# Mutating a minibinder against a YopX family protein

The target was a YopX family protein from Bacillota.

Target sequence: MIPKFRAWDTYEKEMLENVTPLFDDSNSMIAIITEFQIKGSAGTSEIEIESYDTTLNWDEFPYILMRSTGLKDTNGIESWEGNYLTKEGCWPFFIEWIENEGCLMAVPVNSVQKTNWKPVSVKELLDKGYVNNSNIYENPELLEGQNEYR

Starting minibinder: SLREDLAGVEIVITYVRRNGRWHISVSVRGRRFDPDDPALKEALAEALARGLREEVREEGEPVDEADVARKVALAVSVVEQTQRLVEAILEEFN

Predicted structure:
């Protein structure tokens, strides 16, 4: 499986699909490639690289990377880092990288209210019928909305 | 935009400002750019610096040479890494 990335542009409020991030030796992201084109001719032995569109971290770099889990819900929707996972009548989760587990897992929304709650398997939730329902970047209010109710 | 022919490699660099951000598009035709060739790297850096100064002047801004140098170094690194990625893809075709 080849890792897949998408990026949230925090200035344009836009999701960029199929991006390729580049990093420096200090592991800082220095660019995102948003288009990448390779051309070849079946009638020739030459393959040419035609173009790529790259945004450099020159002045401002308002991109947040998200990784794919490689998993799909029952609607065939791929589950990405930052996506909410919901099921009617059940507590919602969102997908987050869990450093000490070294993988993407599901964390309950408002986990501060659930002290000692452990992350759960994304696959387990999808197998139980949870589905993707927006993400914490396009709808951040869903992450904090329950804390703001009276 | 900047068009350069560097040792039999045609490089087209387009500088686009969108919503206050600089974007760069690089097209390479012909032979692959060798990122380990210091003459090609120097020529690329000089072309990038020239193009960036021109774009800054067209925006009506004073040219800050230290900022230009920083940005050029970053751009050269990005082109080098992108070319290595391209080389890895082409090896899969062999």

All structures and outcomes here are model predictions, and none was tested experimentally.

## The third strand and its neighbors

The first trial, H23Q+I24P, left predicted binding essentially unchanged. The binder's third strand lost contact with target Thr55 and Leu56 and its backbone hydrogen bond to Thr54, which proline cannot donate. The pose shifted, perhaps compensating, and the starting design remained the running best.

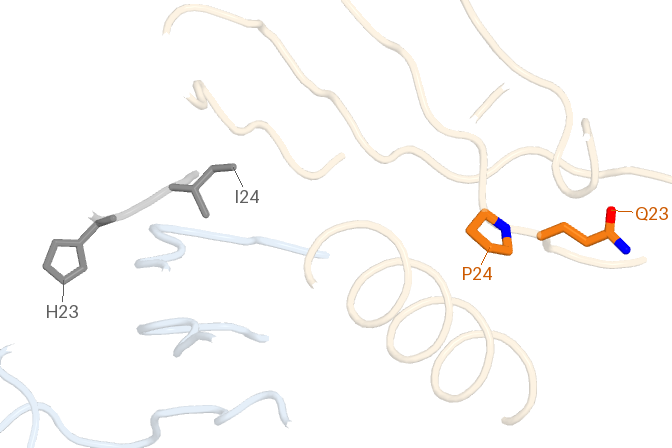
H23Q+I24P with the old binder overlaid on the new pose, old side chains gray and new ones orange; target residues, blue elsewhere, are too distant to appear. Here and below, any dashes link polar atoms that lie close in one sampled model; only those that persist from model to model count as bonds in the text.

N19A+K71Y+V86K was computed to be strongly unfavorable, with no reliable pose. Binder Asn19 had hydrogen-bonded to target Glu12, Lys71 had paired with target Asp59, and Val86 had rested against target Phe36 and Ile49. Placing a charge in that hydrophobic patch may have been costly.

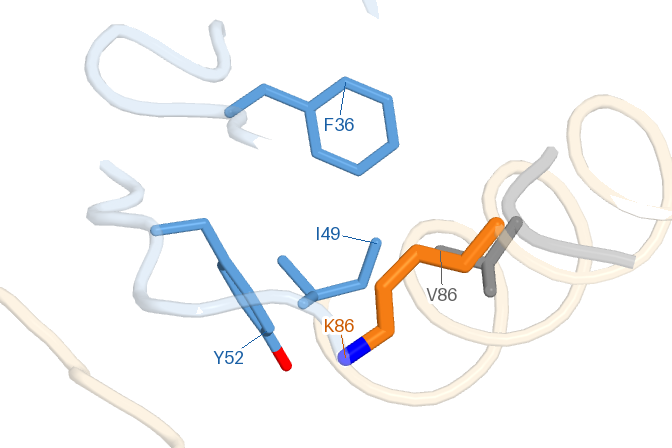
V86K near target Phe36, Ile49 and Tyr52.

R18T+N19Y was predicted to bind more weakly. The binder's loop traded its hydrogen bond to target Glu12 for ring contacts with Tyr11 and Glu12, apparently a poor exchange. Binder Arg18 had made no lasting contact, and threonine only grazed that glutamate.

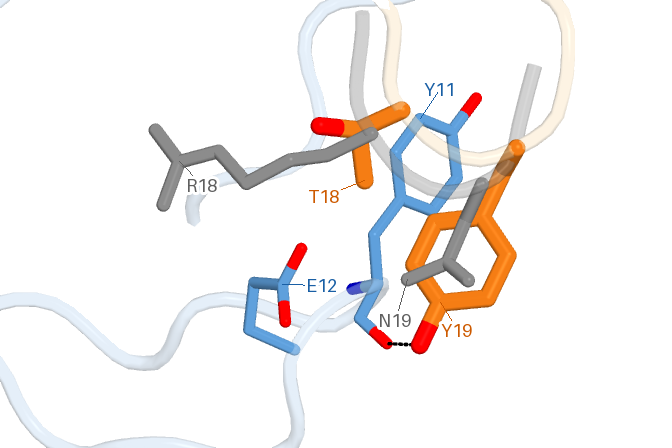
R18T+N19Y near target Tyr11 and Glu12, with the old binder overlaid on the new pose.

For R21E+K71L, the computed effect was very unfavorable and the pose uncertain. Binder Arg21 had formed salt bridges with target Asp9 and Glu12, as Lys71 had with Asp59. Removing both positive charges and adding a negative one probably suited this acidic surface badly.

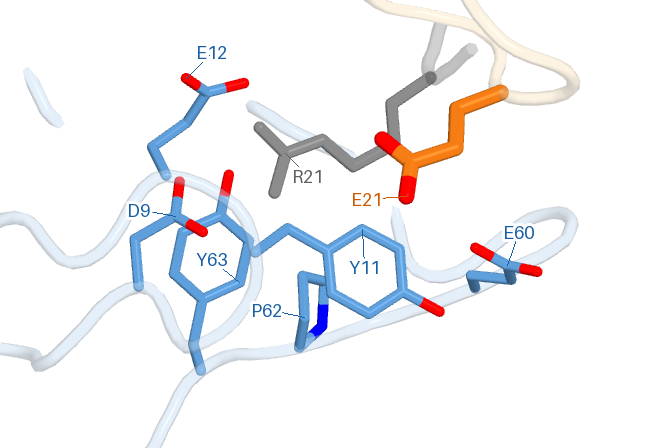
R21E overlaid on the earlier pose, near target Asp9, Glu12 and Pro62.

## The second helix and adjoining sheet

Q81E+T82I was computed to be unfavorable. In the binder's second helix, Glu81 scarcely reached target Leu22 and lacked glutamine's hydrogen bond to the Phe23 backbone. Binder Ile82 added target Leu22 and Thr54 to its neighbors Ile33 and Tyr52, so broader contact did not ensure a gain.

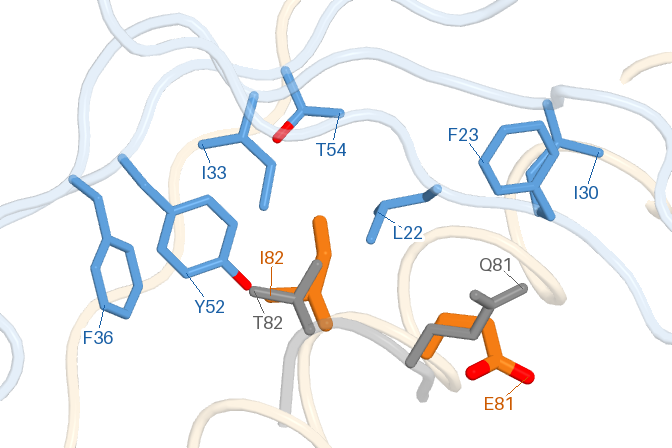
Q81E+T82I near target Leu22, Phe23, Ile33 and Tyr52.

N19G+T82S was predicted to bind more tightly and became the running best. Binder Gly19 gave up the bond to target Glu12, while Ser82 stayed against target Ile33 and gained a hydrogen bond to Thr54. Binder Ile24 also paired its backbone with target Leu56. The smaller side chain or more flexible loop may have let the strand settle.

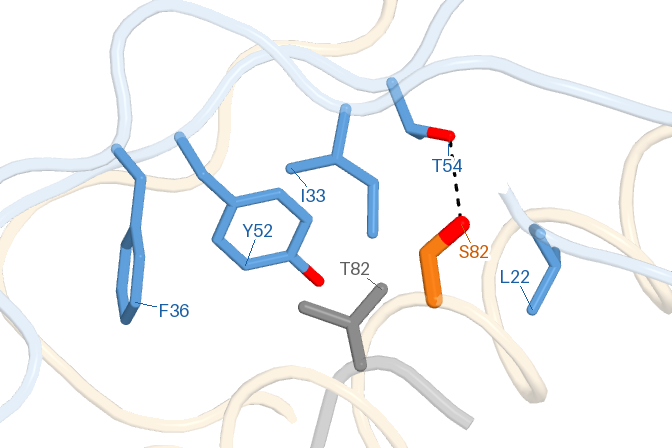
T82S near target Ile33, Tyr52 and Thr54.

Predicted binding became much weaker with Q83R+V86F. Binder Gln83 had hydrogen-bonded to target Tyr52, whereas arginine found no stable partner. Binder Phe86 met the same target residues as valine (Ile33, Phe36, Ile49 and Tyr52), but the pose moved, suggesting crowding.

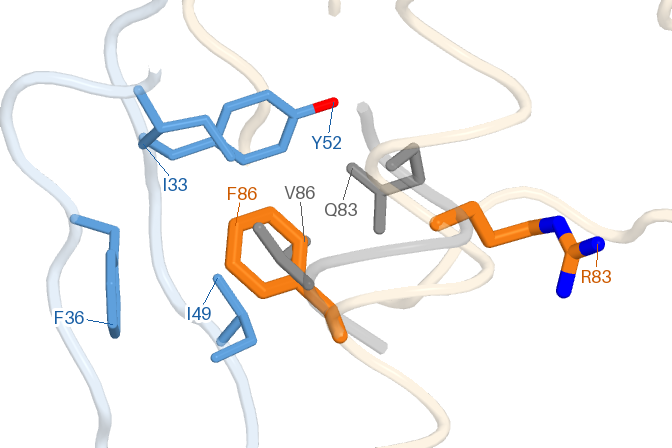
Q83R+V86F near target Ile33, Phe36, Ile49 and Tyr52.

V26R+R29Y proved computationally unfavorable. Binder Arg26 leaned against target Tyr52 but lost valine's backbone pairing with Thr54, and Tyr29 gave up arginine's contact with target Ser51. The pose shifted and the backbone bond to target Leu56 also vanished, so disrupted strand pairing was a likely cause.

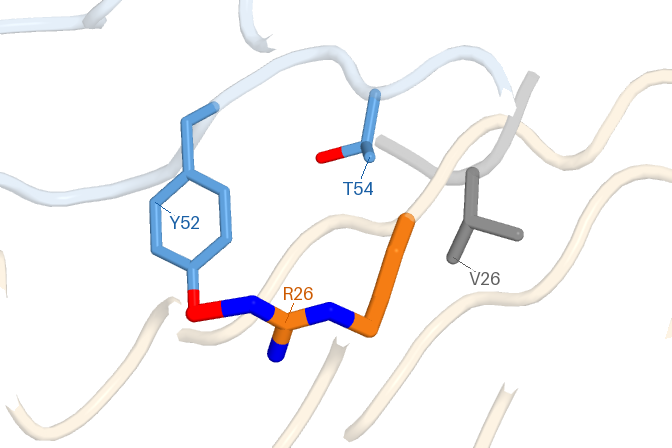
V26R near target Tyr52 and Thr54.

V16R+S25T was computed to be favorable and was carried forward. Binder Ser25 had only brushed the target strand, whereas threonine, which suits β-strands, contacted target Asp53 and hydrogen-bonded to Thr55. Binder Arg16, replacing a valine with no lasting contact, just reached target Glu12 and may have added electrostatic attraction.

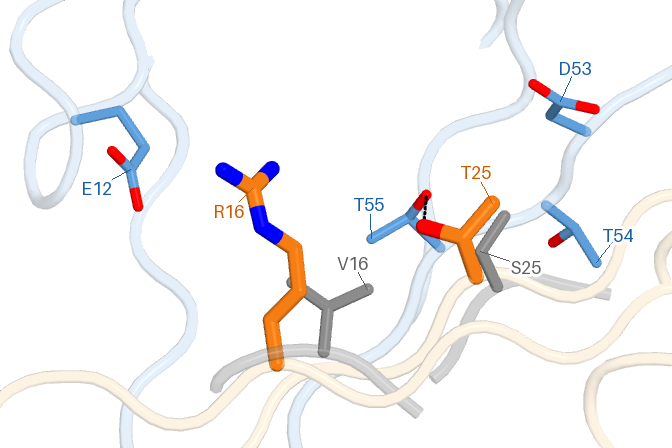
V16R+S25T near target Glu12, Asp53 and Thr55.

Tighter binding was predicted for H23Q+L74F+V86T, which became the running best. Binder Gln23 kept histidine's contacts and added hydrogen bonds to target Asn57 and Tyr63. The larger binder Phe74 reached target Ile30 as well as Leu56 and Trp58, while Thr86 kept valine's neighbors except target Ile49. Binder Arg18 also gained a salt bridge to target Asp9. No mutation could be credited alone.

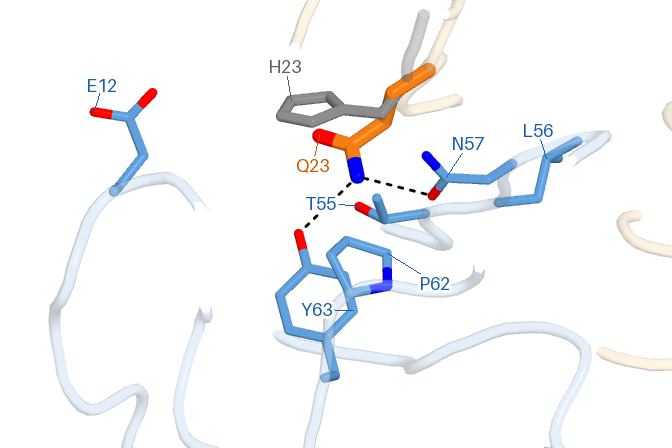
H23Q near target Thr55, Asn57 and Tyr63.

## The hydrophobic face between strand and helix

I24A+V28Y was predicted to bind far more weakly. Both binder positions kept their backbone bonds and neighbors, Ala24 at target Leu56 and Trp58 and Tyr28 at target Tyr52. Binder Gln23 lost its bond to target Asn57, but the contacts hardly explained so large a drop.

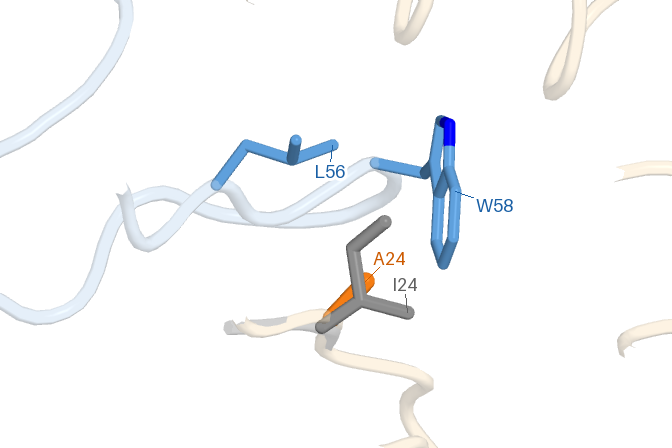
I24A near target Leu56 and Trp58.

The computed effect of S27L+V78I+L85F was strongly unfavorable. Binder Leu27 could not keep serine's hydrogen bond to target Asp53. Binder Ile78 added target Ile30 to its Leu56 contact, but Phe85 retained only target Thr20, losing Leu22 and Ile33. The rigid ring may have fitted less well than leucine.

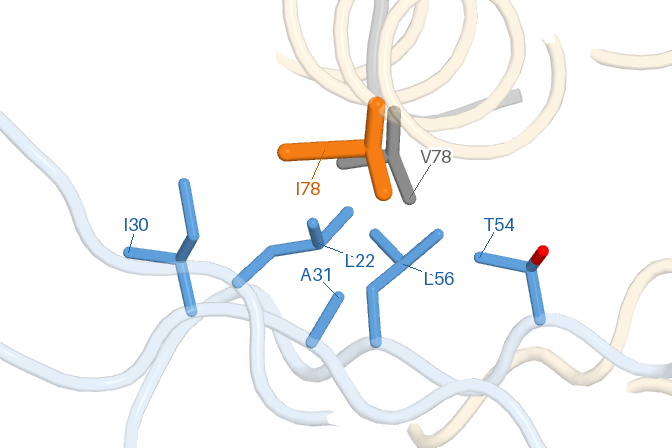
V78I near target Ile30 and Leu56.

Restoring two starting residues with F74L+S82T gave much weaker predicted binding. Binder Leu74 no longer reached target Ile30. Binder Thr82 kept the hydrogen bond to target Thr54 and added contact with Tyr52, so that bond alone did not explain the earlier gain. The result supported Phe74 and Ser82 as a pair.

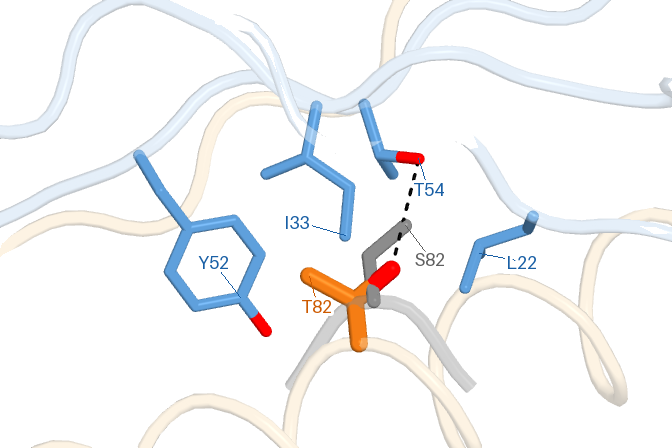
S82T near target Ile33, Tyr52 and Thr54.

R18A+A75K+L85M was computed to be highly unfavorable and yielded no trustworthy pose. Alanine could not replace binder Arg18's salt bridges to target Asp9 and Glu12 or its hydrogen bond to Tyr63. Lysine brought bulk and charge where binder Ala75 had met target Leu56, and methionine replaced the leucine lying against target Thr20, Leu22 and Ile33. Any of these could have contributed.

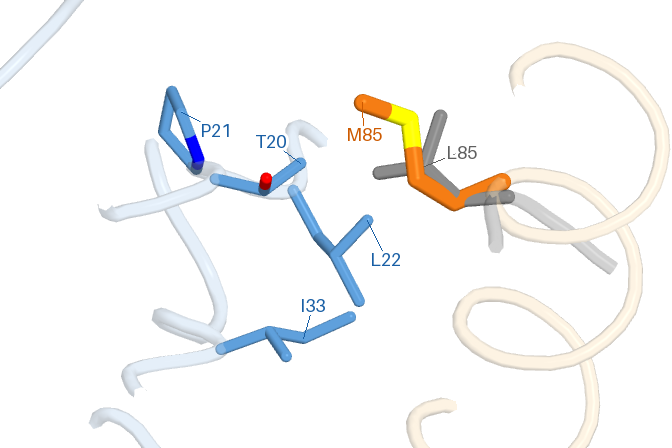
L85M near target Thr20, Leu22 and Ile33.

With T86Y+I89F, binding was predicted to weaken. Binder Tyr86 reached further than threonine, touching target Ile2 and Ile49 and hydrogen-bonding to Thr20, while position 89 left target Phe36 for Ile2. Binder Leu85 lost target Thr20 and Leu22, suggesting that the rings displaced useful packing.

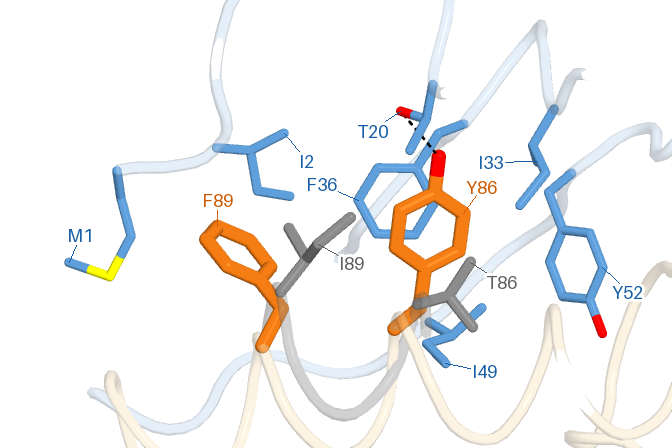
T86Y+I89F near target Ile2, Thr20, Phe36 and Ile49.

I24A+K71Y was computed to be about neutral and was not kept. Binder Ala24 retained its contacts with target Leu56 and Trp58, and Tyr71, like lysine, lay against that tryptophan with a backbone hydrogen bond. This tolerance cast suspicion on V28Y in the earlier I24A trial and, less directly, on N19A or V86K in the earlier K71Y trial.

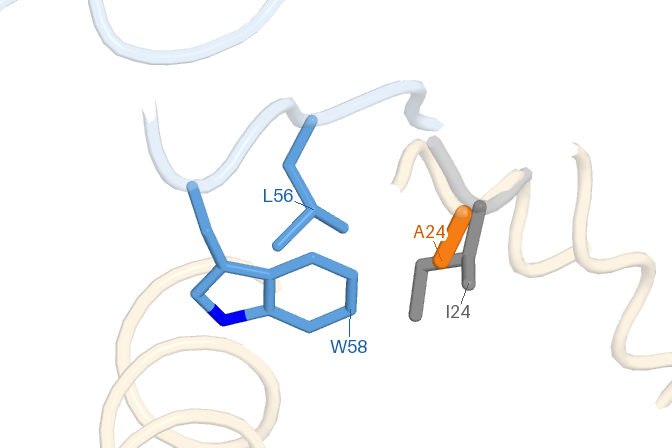
I24A near target Leu56 and Trp58.

V26I+V78I made little difference to predicted binding and was also set aside. Binder Ile26 preserved the backbone bond to target Thr54. Binder Ile78 extended beyond target Leu56 to Leu22, Ile30 and Ala31, while Arg18 lost its salt bridge to target Asp9. With V78I tolerated here, S27L or L85F seemed the likelier cause of the earlier loss.

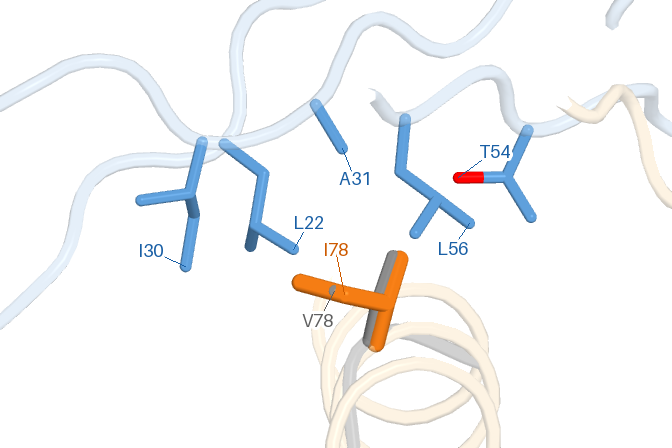
V78I near target Leu22, Ile30, Ala31 and Leu56.

## The interface as a whole

The best design carried V16R+N19G+H23Q+S25T+L74F+T82S+V86T. It was predicted to bind far more tightly than the start, with a confidently modelled interface.

Final minibinder: SLREDLAGVEIVITYRRRGGRWQITVSVRGRRFDPDDPALKEALAEALARGLREEVREEGEPVDEADVARKVAFAVSVVEQSQRLTEAILEEFN

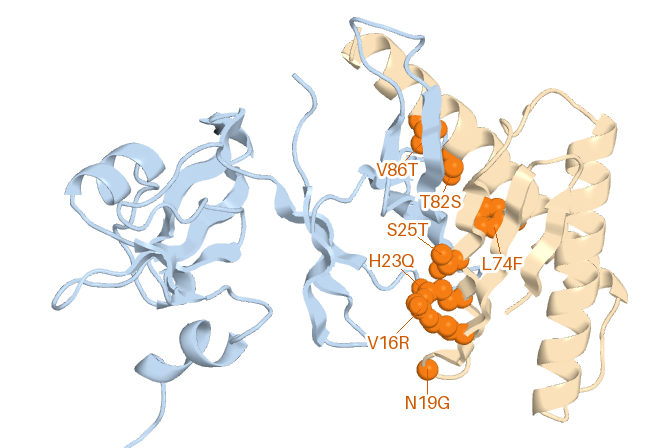
The final complex, with the target pale blue, the binder pale orange and side chains differing from the start as orange spheres.

The predictions favored a binder strand whose Ile24, Val26 and Val28 paired through their backbones with target Leu56, Thr54 and Tyr52. Between them, neutral polar Gln23, Thr25 and Ser27 supplied hydrogen bonds to target Asn57, Tyr63, Thr55 and Asp53. Positive charge suited target Asp9 and Glu12, ultimately supplied by binder Arg18.

Along the binder's helix, the favored pattern was aromatic Phe74 against target Ile30, Leu56 and Trp58, small Ser82 beside target Thr54, and compact Thr86 against target Ile33, Phe36 and Tyr52. Binder Gln81 and Gln83 offered uncharged contacts, while aliphatic Leu85 and Ile89 covered nearby hydrophobic surface.

Since mutations came in groups, the warnings were inferences. The predictions argued against negative charge at binder positions 21 and 81, long charged residues at 26, 75, 83 and 86, and aromatic rings at 28, 85 and 86. Extra contacts brought no predicted gain when they came at the expense of strand pairing or existing packing.